Side-chain replacements in a nanobody modelled against a Gemella protein

The target was an immunoglobulin-like domain-containing protein from Gemella.

Target sequence: MERRLERTFYFIIPENATIKVGEDLDLGKDGIIARKAGHSYLDDLIIEGEVDNTKPGTYELVYKVTIDNKEHKRKRLITVVDENV

Starting nanobody (VHH), numbered sequentially along the chain: QVQLQESGGGLVQAGGSLRLSCAASGRTISNYDVGWFRQAPGKEREFVAAITASGGTTKYVDSVKGRFTISRDNSKNTVYLEMNSLKPEDTAVYYCGARRQRVSHNFDEENMDYWGQGTQVTVSS

Co-folded model of the target and the binder:
């Protein structure tokens, strides 16, 4: 079975985001694609890291899927800003 | 959708222990924050404990700190509440609630998207 050129791996996560102090954000939906060889791996997605939305700063999240014992990672930054900036 | 089912409730003497399970079906629980809540007769449902989807943060109501432990096992699609040193005032129906992972660590019951049916815990004196 030839899979190298005919099977594409897609792992796409949402862009970095900026939220105001106290603002919420759904991390595990819209804009996420995790596919290999026509199979979706969204149910296997793990998001590491957390954001403290009460403190201004930049927070790192790592979106991960493990496919065929290989871990695939994408970094996402969430910036929390004070609305008075 | 996510369906939740609690188990592990029962009758136990004060000072005893129980472990509650919140088993999920329909979807993996790995992307959900999960909370335990309880409701005694004639009272409003109250928050007991929660664990984030990542497992990086746990939160407890003060009255159960040091006695209860929340944990998750994503390979079994289940969240647990280990209850030790049980007191008669812990008597209630215990519910698990789940919500899709998000930034806020506000686990109020109004922020939960899915609920189990509840399991009775009765602590005799």
């Amino acid at each position: 079975m030839e899979r190298r050129l005919e099977r594409t791996f897609y792992f796409i996560i949402p862009e970095n985001a900026t939220i105001k102090v106290g603002e919420d954000l759904d991390l595990g939906k819209d804009g996420i694609i995790a596919r290999k060889a026509g199979h979706s791996y969204l149910d296997d997605l793990i998001i590491e890291g957390e954001v403290d939305n009460t403190k201004p700063g930049t927070y790192e999240l790592v979106y991960k899927v493990t496919i065929d014992n290989k871990e695939h990672k994408r970094k996402r930054l969430i910036t929390v800003v004070d609305e008075n900036v | 959708q996510v369906q939740l089912q609690e188990s592990g409730g029962g009758l136990v003497q004060a000072g005893g222990s129980l472990r509650l399970s919140c088993a999920a079906s329909g979807r993996t629980i790995s992307n959900y924050d999960v909370g335990w809540f309880r409701q005694a007769p004639g009272k409003e449902r109250e928050f007991v404990a929660a664990i984030t989807a990542s497992g990086g943060t746990t939160k407890y109501v003060d009255s159960v700190k040091g006695r209860f432990t929340i944990s998750r096992d994503n390979s079994k699609n289940t969240v647990y509440l280990e209850m030790n040193s049980l007191k008669p005032e812990d008597t209630a129906v215990y519910y698990c609630g789940a919500r899709r992972q998000r930034v806020s660590h506000n686990f109020d019951e109004e922020n939960m998207d899915y609920w189990g049916q509840g399991t009775q815990v009765t602590v005799s004196s």

All structures and changes in binding came from computation, not measurement.

The first variant combined T52V in CDR2 with V103N in CDR3. T52 had hydrogen-bonded to target E50, while V103 had packed against target L25, L27, V51 and N53. Scored against the target, the variant showed a large loss in predicted affinity, and the starting design remained the baseline. No reliable complex emerged. Removing a hydroxyl beside an acid and placing an amide among nonpolar residues could each have contributed.

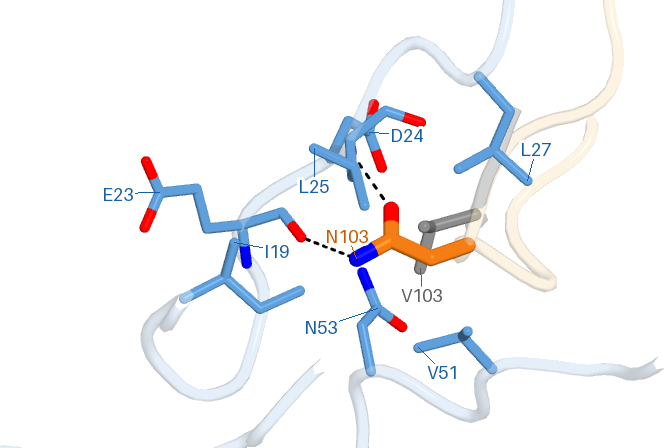
V103N near target L25, L27, V51 and N53, with the old side chain gray, the new one orange and target residues blue. Here and below, any dashes link polar atoms that lie close in one sampled model; a bond that most other predictions lack is treated as absent in the text.

R100Y and S104R were paired in CDR3, where R100 had rested on target G28 and S104 had contacted target D24. The predicted consequence for complex formation was negligible, and the baseline stood. Y100 packed against target K29 and I47, and R104 lay against D24 without a salt bridge. Binder Q101 and N31 gained hydrogen bonds while V103 lost one, so gains and losses may have offset each other.

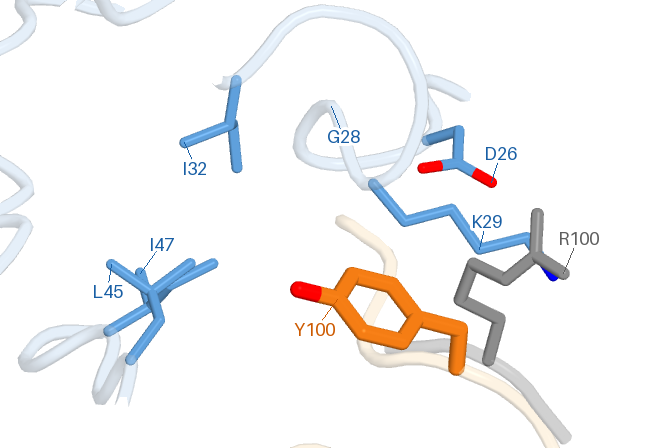
R100Y with target G28, K29 and I47.

N31D altered a CDR1 residue that had hydrogen-bonded to the backbone of target L45. Given this replacement, the model expected diminished binding, and it was dropped. D31 formed a salt bridge with target K29 but lost the backbone bond. Aspartate lacks the amide donor of asparagine, and the new ion pair apparently did not compensate.

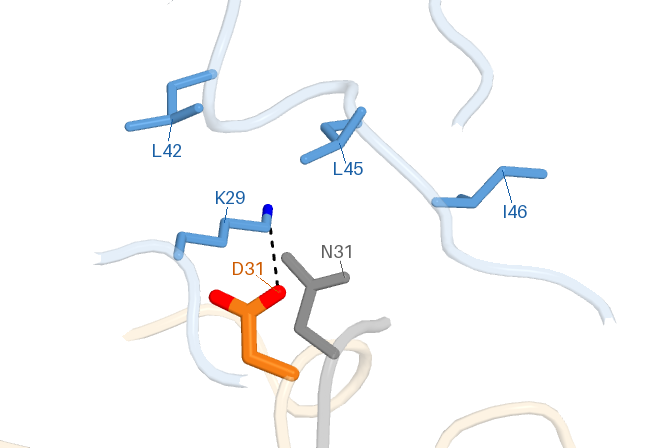
N31D with target K29 and L45.

R102V replaced a CDR3 arginine that had packed against target D24 and formed a salt bridge with it. The model expected binding to fall, so arginine was kept. The variant could not be placed with confidence. Valine possibly offered too little contact to make up for the lost charge pairing.

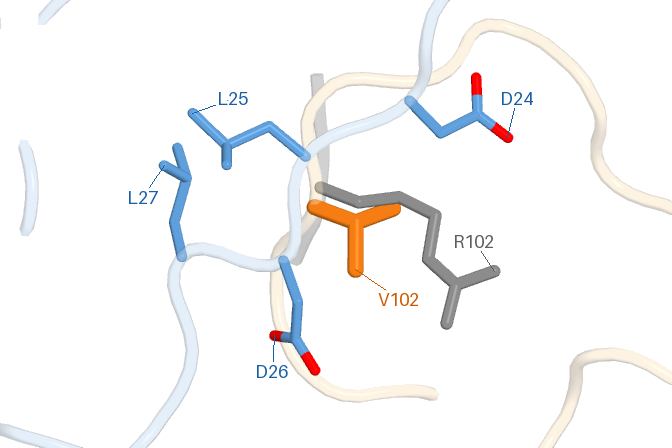
R102V beside target D24, L25 and D26.

Q101Y was combined with R102G. Binder Q101 had paired backbone to backbone with target L27 and packed on I47, and R102 had engaged target D24. Once both were in the sequence, predicted affinity was much lower, and neither was retained. No dependable pose was found. A bulky ring next to a flexible glycine may have disturbed the backbone pairing.

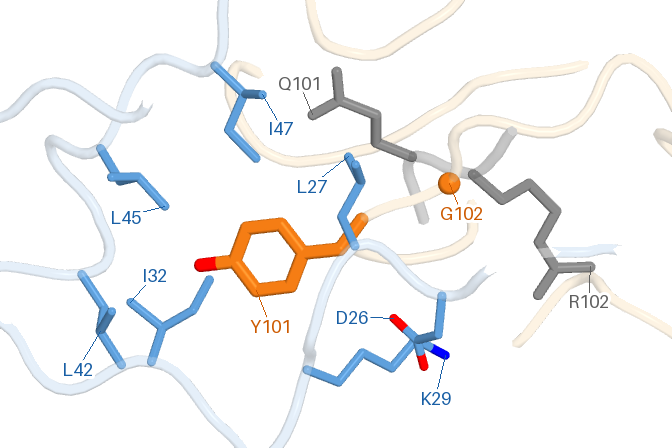
Q101Y and R102G with target D26, L27 and I47.

G56N in CDR2 accompanied R102N. G56 had only grazed target E50, whereas R102 had made its salt bridge with target D24. This variant showed a loss in predicted affinity and was set aside. Its binding mode was uncertain, and the cost of changing the CDR2 glycine could not be separated from that of shortening the side chain at 102.

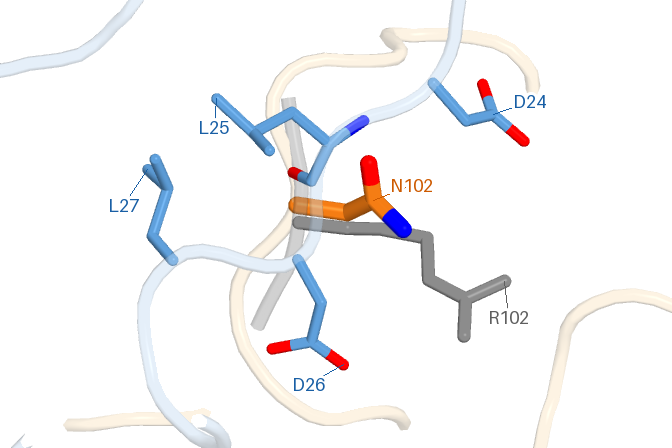
R102N beside target D24, L25 and D26.

T28H in CDR1 was paired with V103Y. T28 had made marginal contact with target D43, while V103 had sat among target L25, L27, V51 and N53. The computed effect on complex formation was a large loss, leaving the baseline unchanged. There was no trustworthy pose. Tyrosine was plausibly too large for the space valine had filled, although T28H was not tested separately.

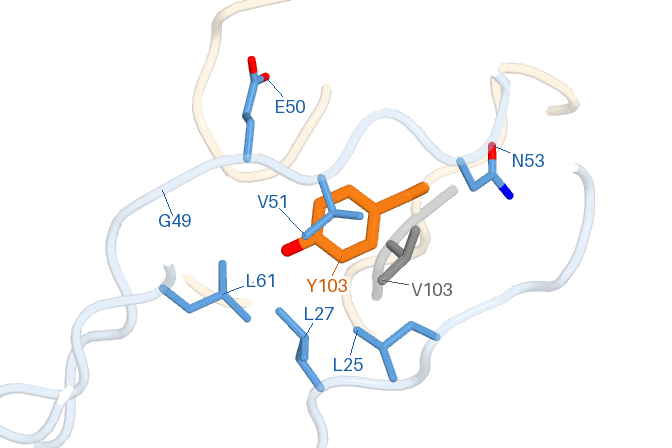
V103Y with target L25, L27, V51 and N53.

V103T exchanged one methyl group for a hydroxyl in the residue that had packed on target L25, L27 and V51 and bonded through its backbone to D24 and L25. Given this replacement, the model expected improved binding, and the variant became the baseline. T103 kept that nonpolar packing and added target I19. It also hydrogen-bonded to the backbones of target E23 and L25 and paired its own backbone with L25 and N53. Nearby, binder R102 gained a salt bridge with target D26, and binder H105 bonded to the backbone of V51. Threonine probably suited the pocket because it preserved the shape of valine while satisfying backbone groups at the rim.

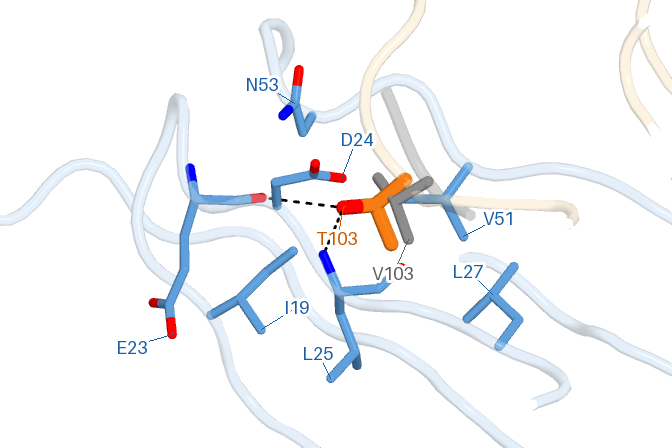
V103T with target I19, E23, L25, L27, V51 and N53.

R100I and R102Y were introduced together. In the new baseline, R100 had packed on target K29 and formed a salt bridge with D26, and R102 had bridged both D24 and D26. The model expected binding to fall sharply, and both arginines stayed. No convincing complex was obtained. Removing two positive charges at once may have left this acidic loop poorly matched.

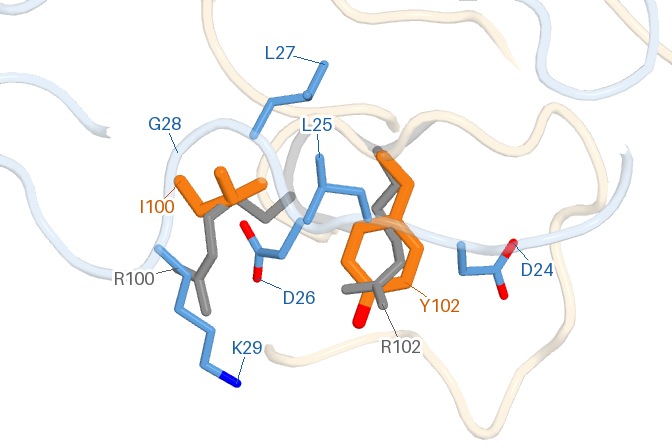
R100I and R102Y with target D24, D26 and K29.

N31G was combined with R102P. Binder N31 had hydrogen-bonded to the backbones of target L45 and I47, and R102 had paired with target D24 and D26. With both in the sequence, predicted affinity was far lower, and the pair was discarded. The pose was unresolved. Glycine removed the amide, and proline may have distorted the CDR3 segment running along the target backbone.

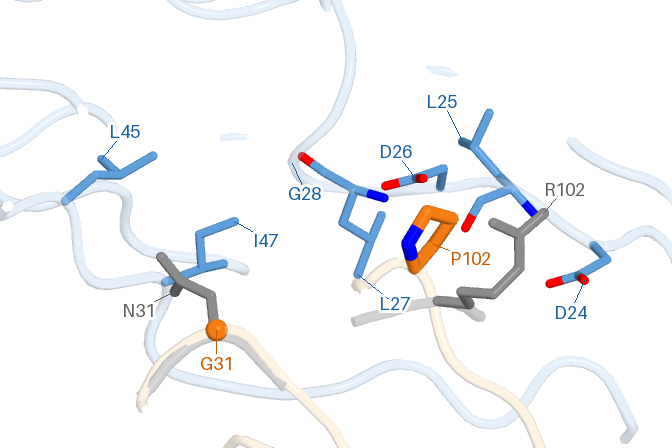
N31G and R102P, laid onto the earlier design's pose, with target D24, D26, L45 and I47.

T103Y and S104V changed adjacent CDR3 residues. T103 had occupied the pocket lined by target I19, L25, L27 and V51, and S104 had packed on and hydrogen-bonded to target D24. Scored against the target, this variant showed a large loss in predicted affinity and was not kept. It could not be positioned reliably. As the second tyrosine at 103 to accompany a large loss, it suggested crowding, though neither case isolated that replacement.

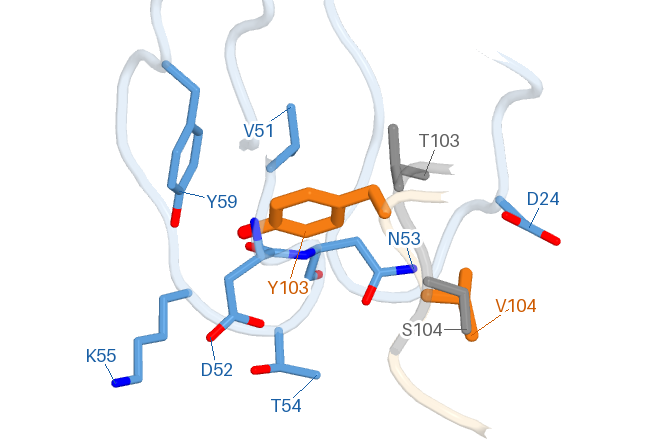
T103Y and S104V, laid onto the earlier design's pose, with target D24, V51 and N53.

S104Y alone replaced the serine that had lain against target D24 and bonded to it through the backbone. The predicted consequence for complex formation was a large loss, so serine stayed. Y104 packed on target D52 and paired its backbone with V51, and binder T103 gained a bond to D24. However, T103 lost its backbone pairing with target N53, and binder R100 lost its salt bridge with D26. The ring seemed to shift the loop at the expense of neighbouring contacts.

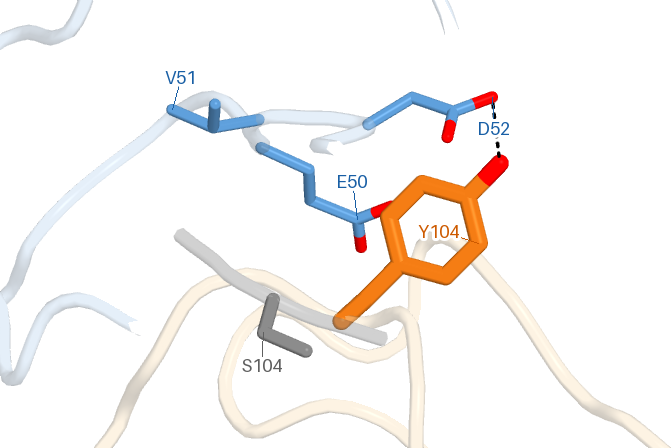
S104Y with target E50, V51 and D52, the old binder laid onto the new pose.

R102H substituted an imidazole ring for the side chain that had formed salt bridges with target D24 and D26. Given this replacement, the model expected greatly diminished binding, and the baseline held. No credible pose was produced. Histidine is mostly uncharged at neutral pH, and its ring may have supplied neither charge pairing nor suitable packing.

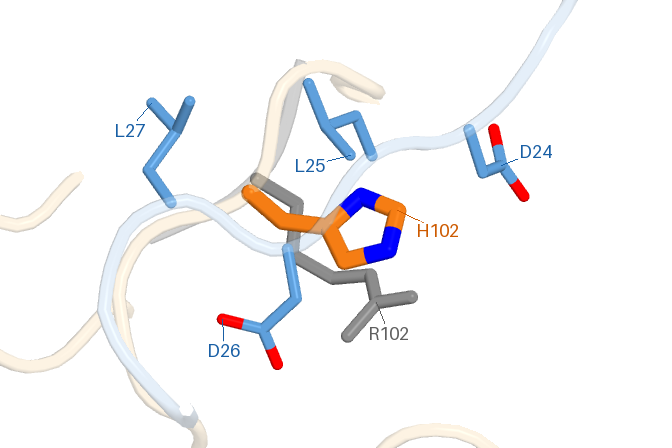
R102H beside target D24 and D26.

S54T in CDR2 was paired with N111R in CDR3. S54 had hydrogen-bonded to target E50, and N111 had made no consistent contact. The model expected binding to rise, and both replacements entered the baseline. T54 kept the hydrogen bond and added packing on E50. R111 formed a salt bridge with target D24, while binder S104 lost its bond to that residue. Either the extra methyl group or the new charge pair could have produced the gain.

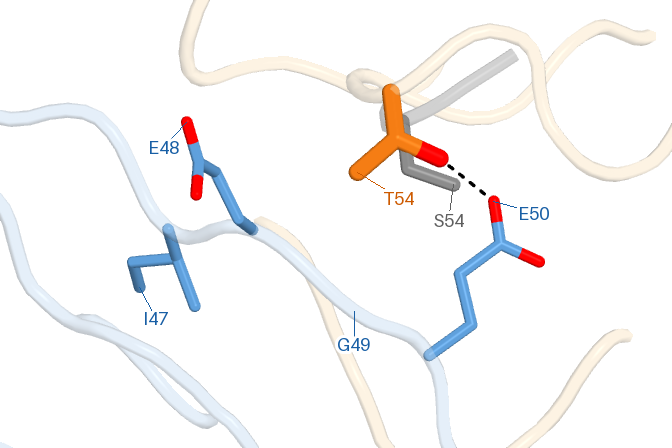
S54T with target E48, G49 and E50.

S30Y enlarged a CDR1 residue that had only brushed target I46. Once it was in the sequence, predicted affinity was essentially unchanged, and it was not carried forward. Y30 packed on I46, and binder N31 and Q101 adjusted their hydrogen bonds, but binder R27 lost contact with target D43. Added packing at this edge appeared merely to trade one contact for another.

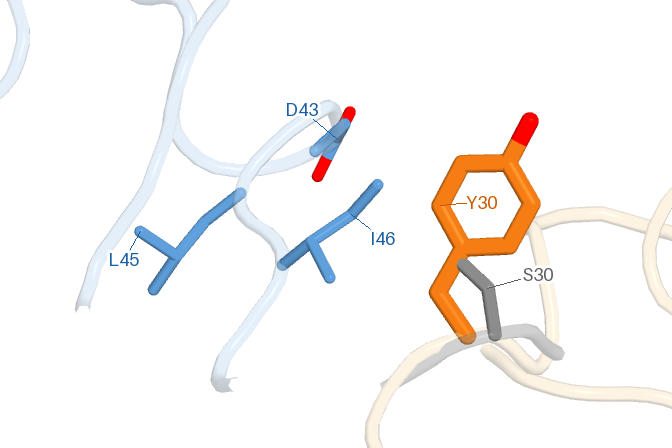
S30Y with target D43, L45 and I46.

R102I was combined with H105L. R102 had formed salt bridges with target D24 and D26, and H105 had hydrogen-bonded to the backbone of target V51. This variant showed a gain in predicted affinity and became the baseline. I102 packed along target D24, L25 and D26, L105 packed on D52, and binder T103 added a backbone bond to N53. Arginine at 102 was therefore dispensable in this setting, despite the earlier losses. Binder R111, absent from those variants, may have taken over the pairing with D24, leaving 102 free to contribute by packing. The share due to each replacement remained unknown.

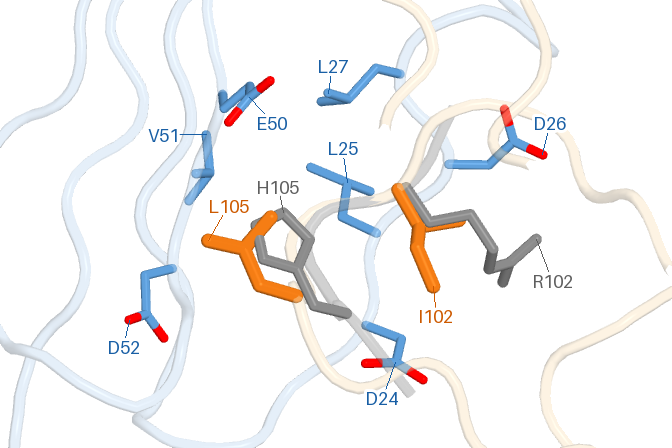
R102I and H105L with target D24, L25, D26 and D52.

T103I replaced the threonine that had packed on target I19, L25, L27 and V51 and hydrogen-bonded to the backbones of E23 and L25. The computed effect on complex formation was a large loss, and threonine was retained. No well-defined complex resulted. Isoleucine lacks the hydroxyl and is larger than valine, so the pocket probably demanded a close size match as well as nonpolar surface.

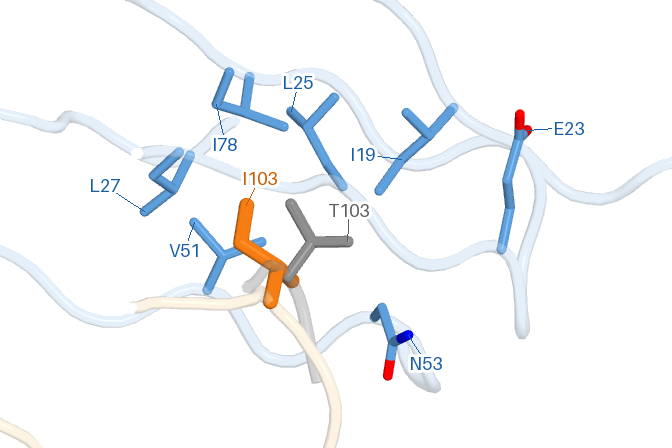
T103I with target I19, E23, L25, L27 and V51.

T52R and G55Y were paired in CDR2. T52 had packed on and hydrogen-bonded to target E50, which G55 had scarcely contacted. Given these replacements, the model expected greatly diminished binding, and neither was adopted. R52 formed a salt bridge with E50 and Y55 packed on target E48, but binder T54, G56 and T57 all lost their hydrogen bonds to E50. The larger side chains apparently dismantled a network worth more than the new contacts.

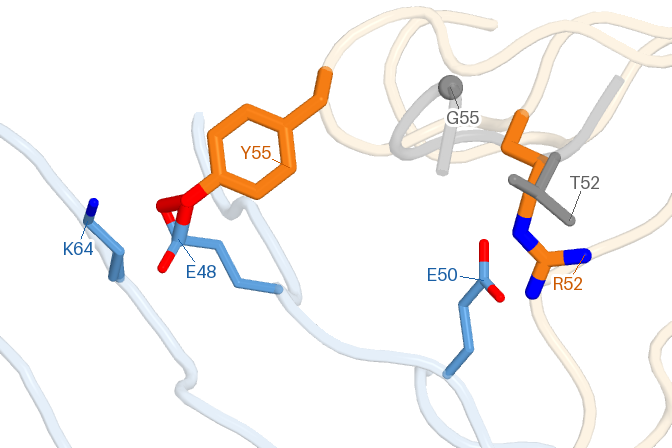
T52R and G55Y with target E48 and E50.

The best design overall carried S54T, R102I, V103T, H105L and N111R. It had a confidently modelled interface and was predicted to bind far better than the starting nanobody.

Final sequence: QVQLQESGGGLVQAGGSLRLSCAASGRTISNYDVGWFRQAPGKEREFVAAITATGGTTKYVDSVKGRFTISRDNSKNTVYLEMNSLKPEDTAVYYCGARRQITSLNFDEERMDYWGQGTQVTVSS

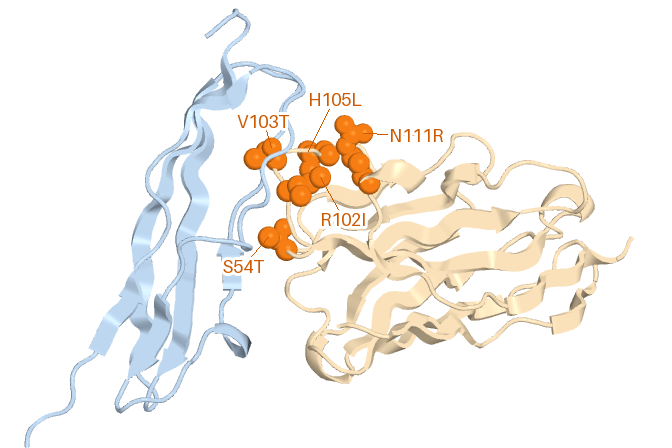
The whole final complex, with the target pale blue, the binder pale orange and side chains that differ from the start as orange spheres.

The predictions favored an interface built on CDR3, with the backbones of binder positions 101 and 103 paired to target L27, L25 and N53. Position 103 needed a small, branched side chain for the pocket of target I19, L25, L27 and V51, preferably threonine. Isoleucine there was strongly disfavored, as were variants containing asparagine or tyrosine. Target D24 was best served with an arginine nearby, first at binder position 102 and later at 111. With R111 present, the combination of I102 and L105 was favored, packing on target D24 to D26 and on D52.

In CDR2, the predictions favored small hydroxyl-bearing residues at 52, 54 and 57 around target E50, with the glycines at 55 and 56 left in place. In CDR1, asparagine at 31 was preferred for its bond to the backbone of target L45. They argued against tyrosine at 104, against removing R102 without another partner for D24, and against salt bridges gained at the cost of established hydrogen bonds.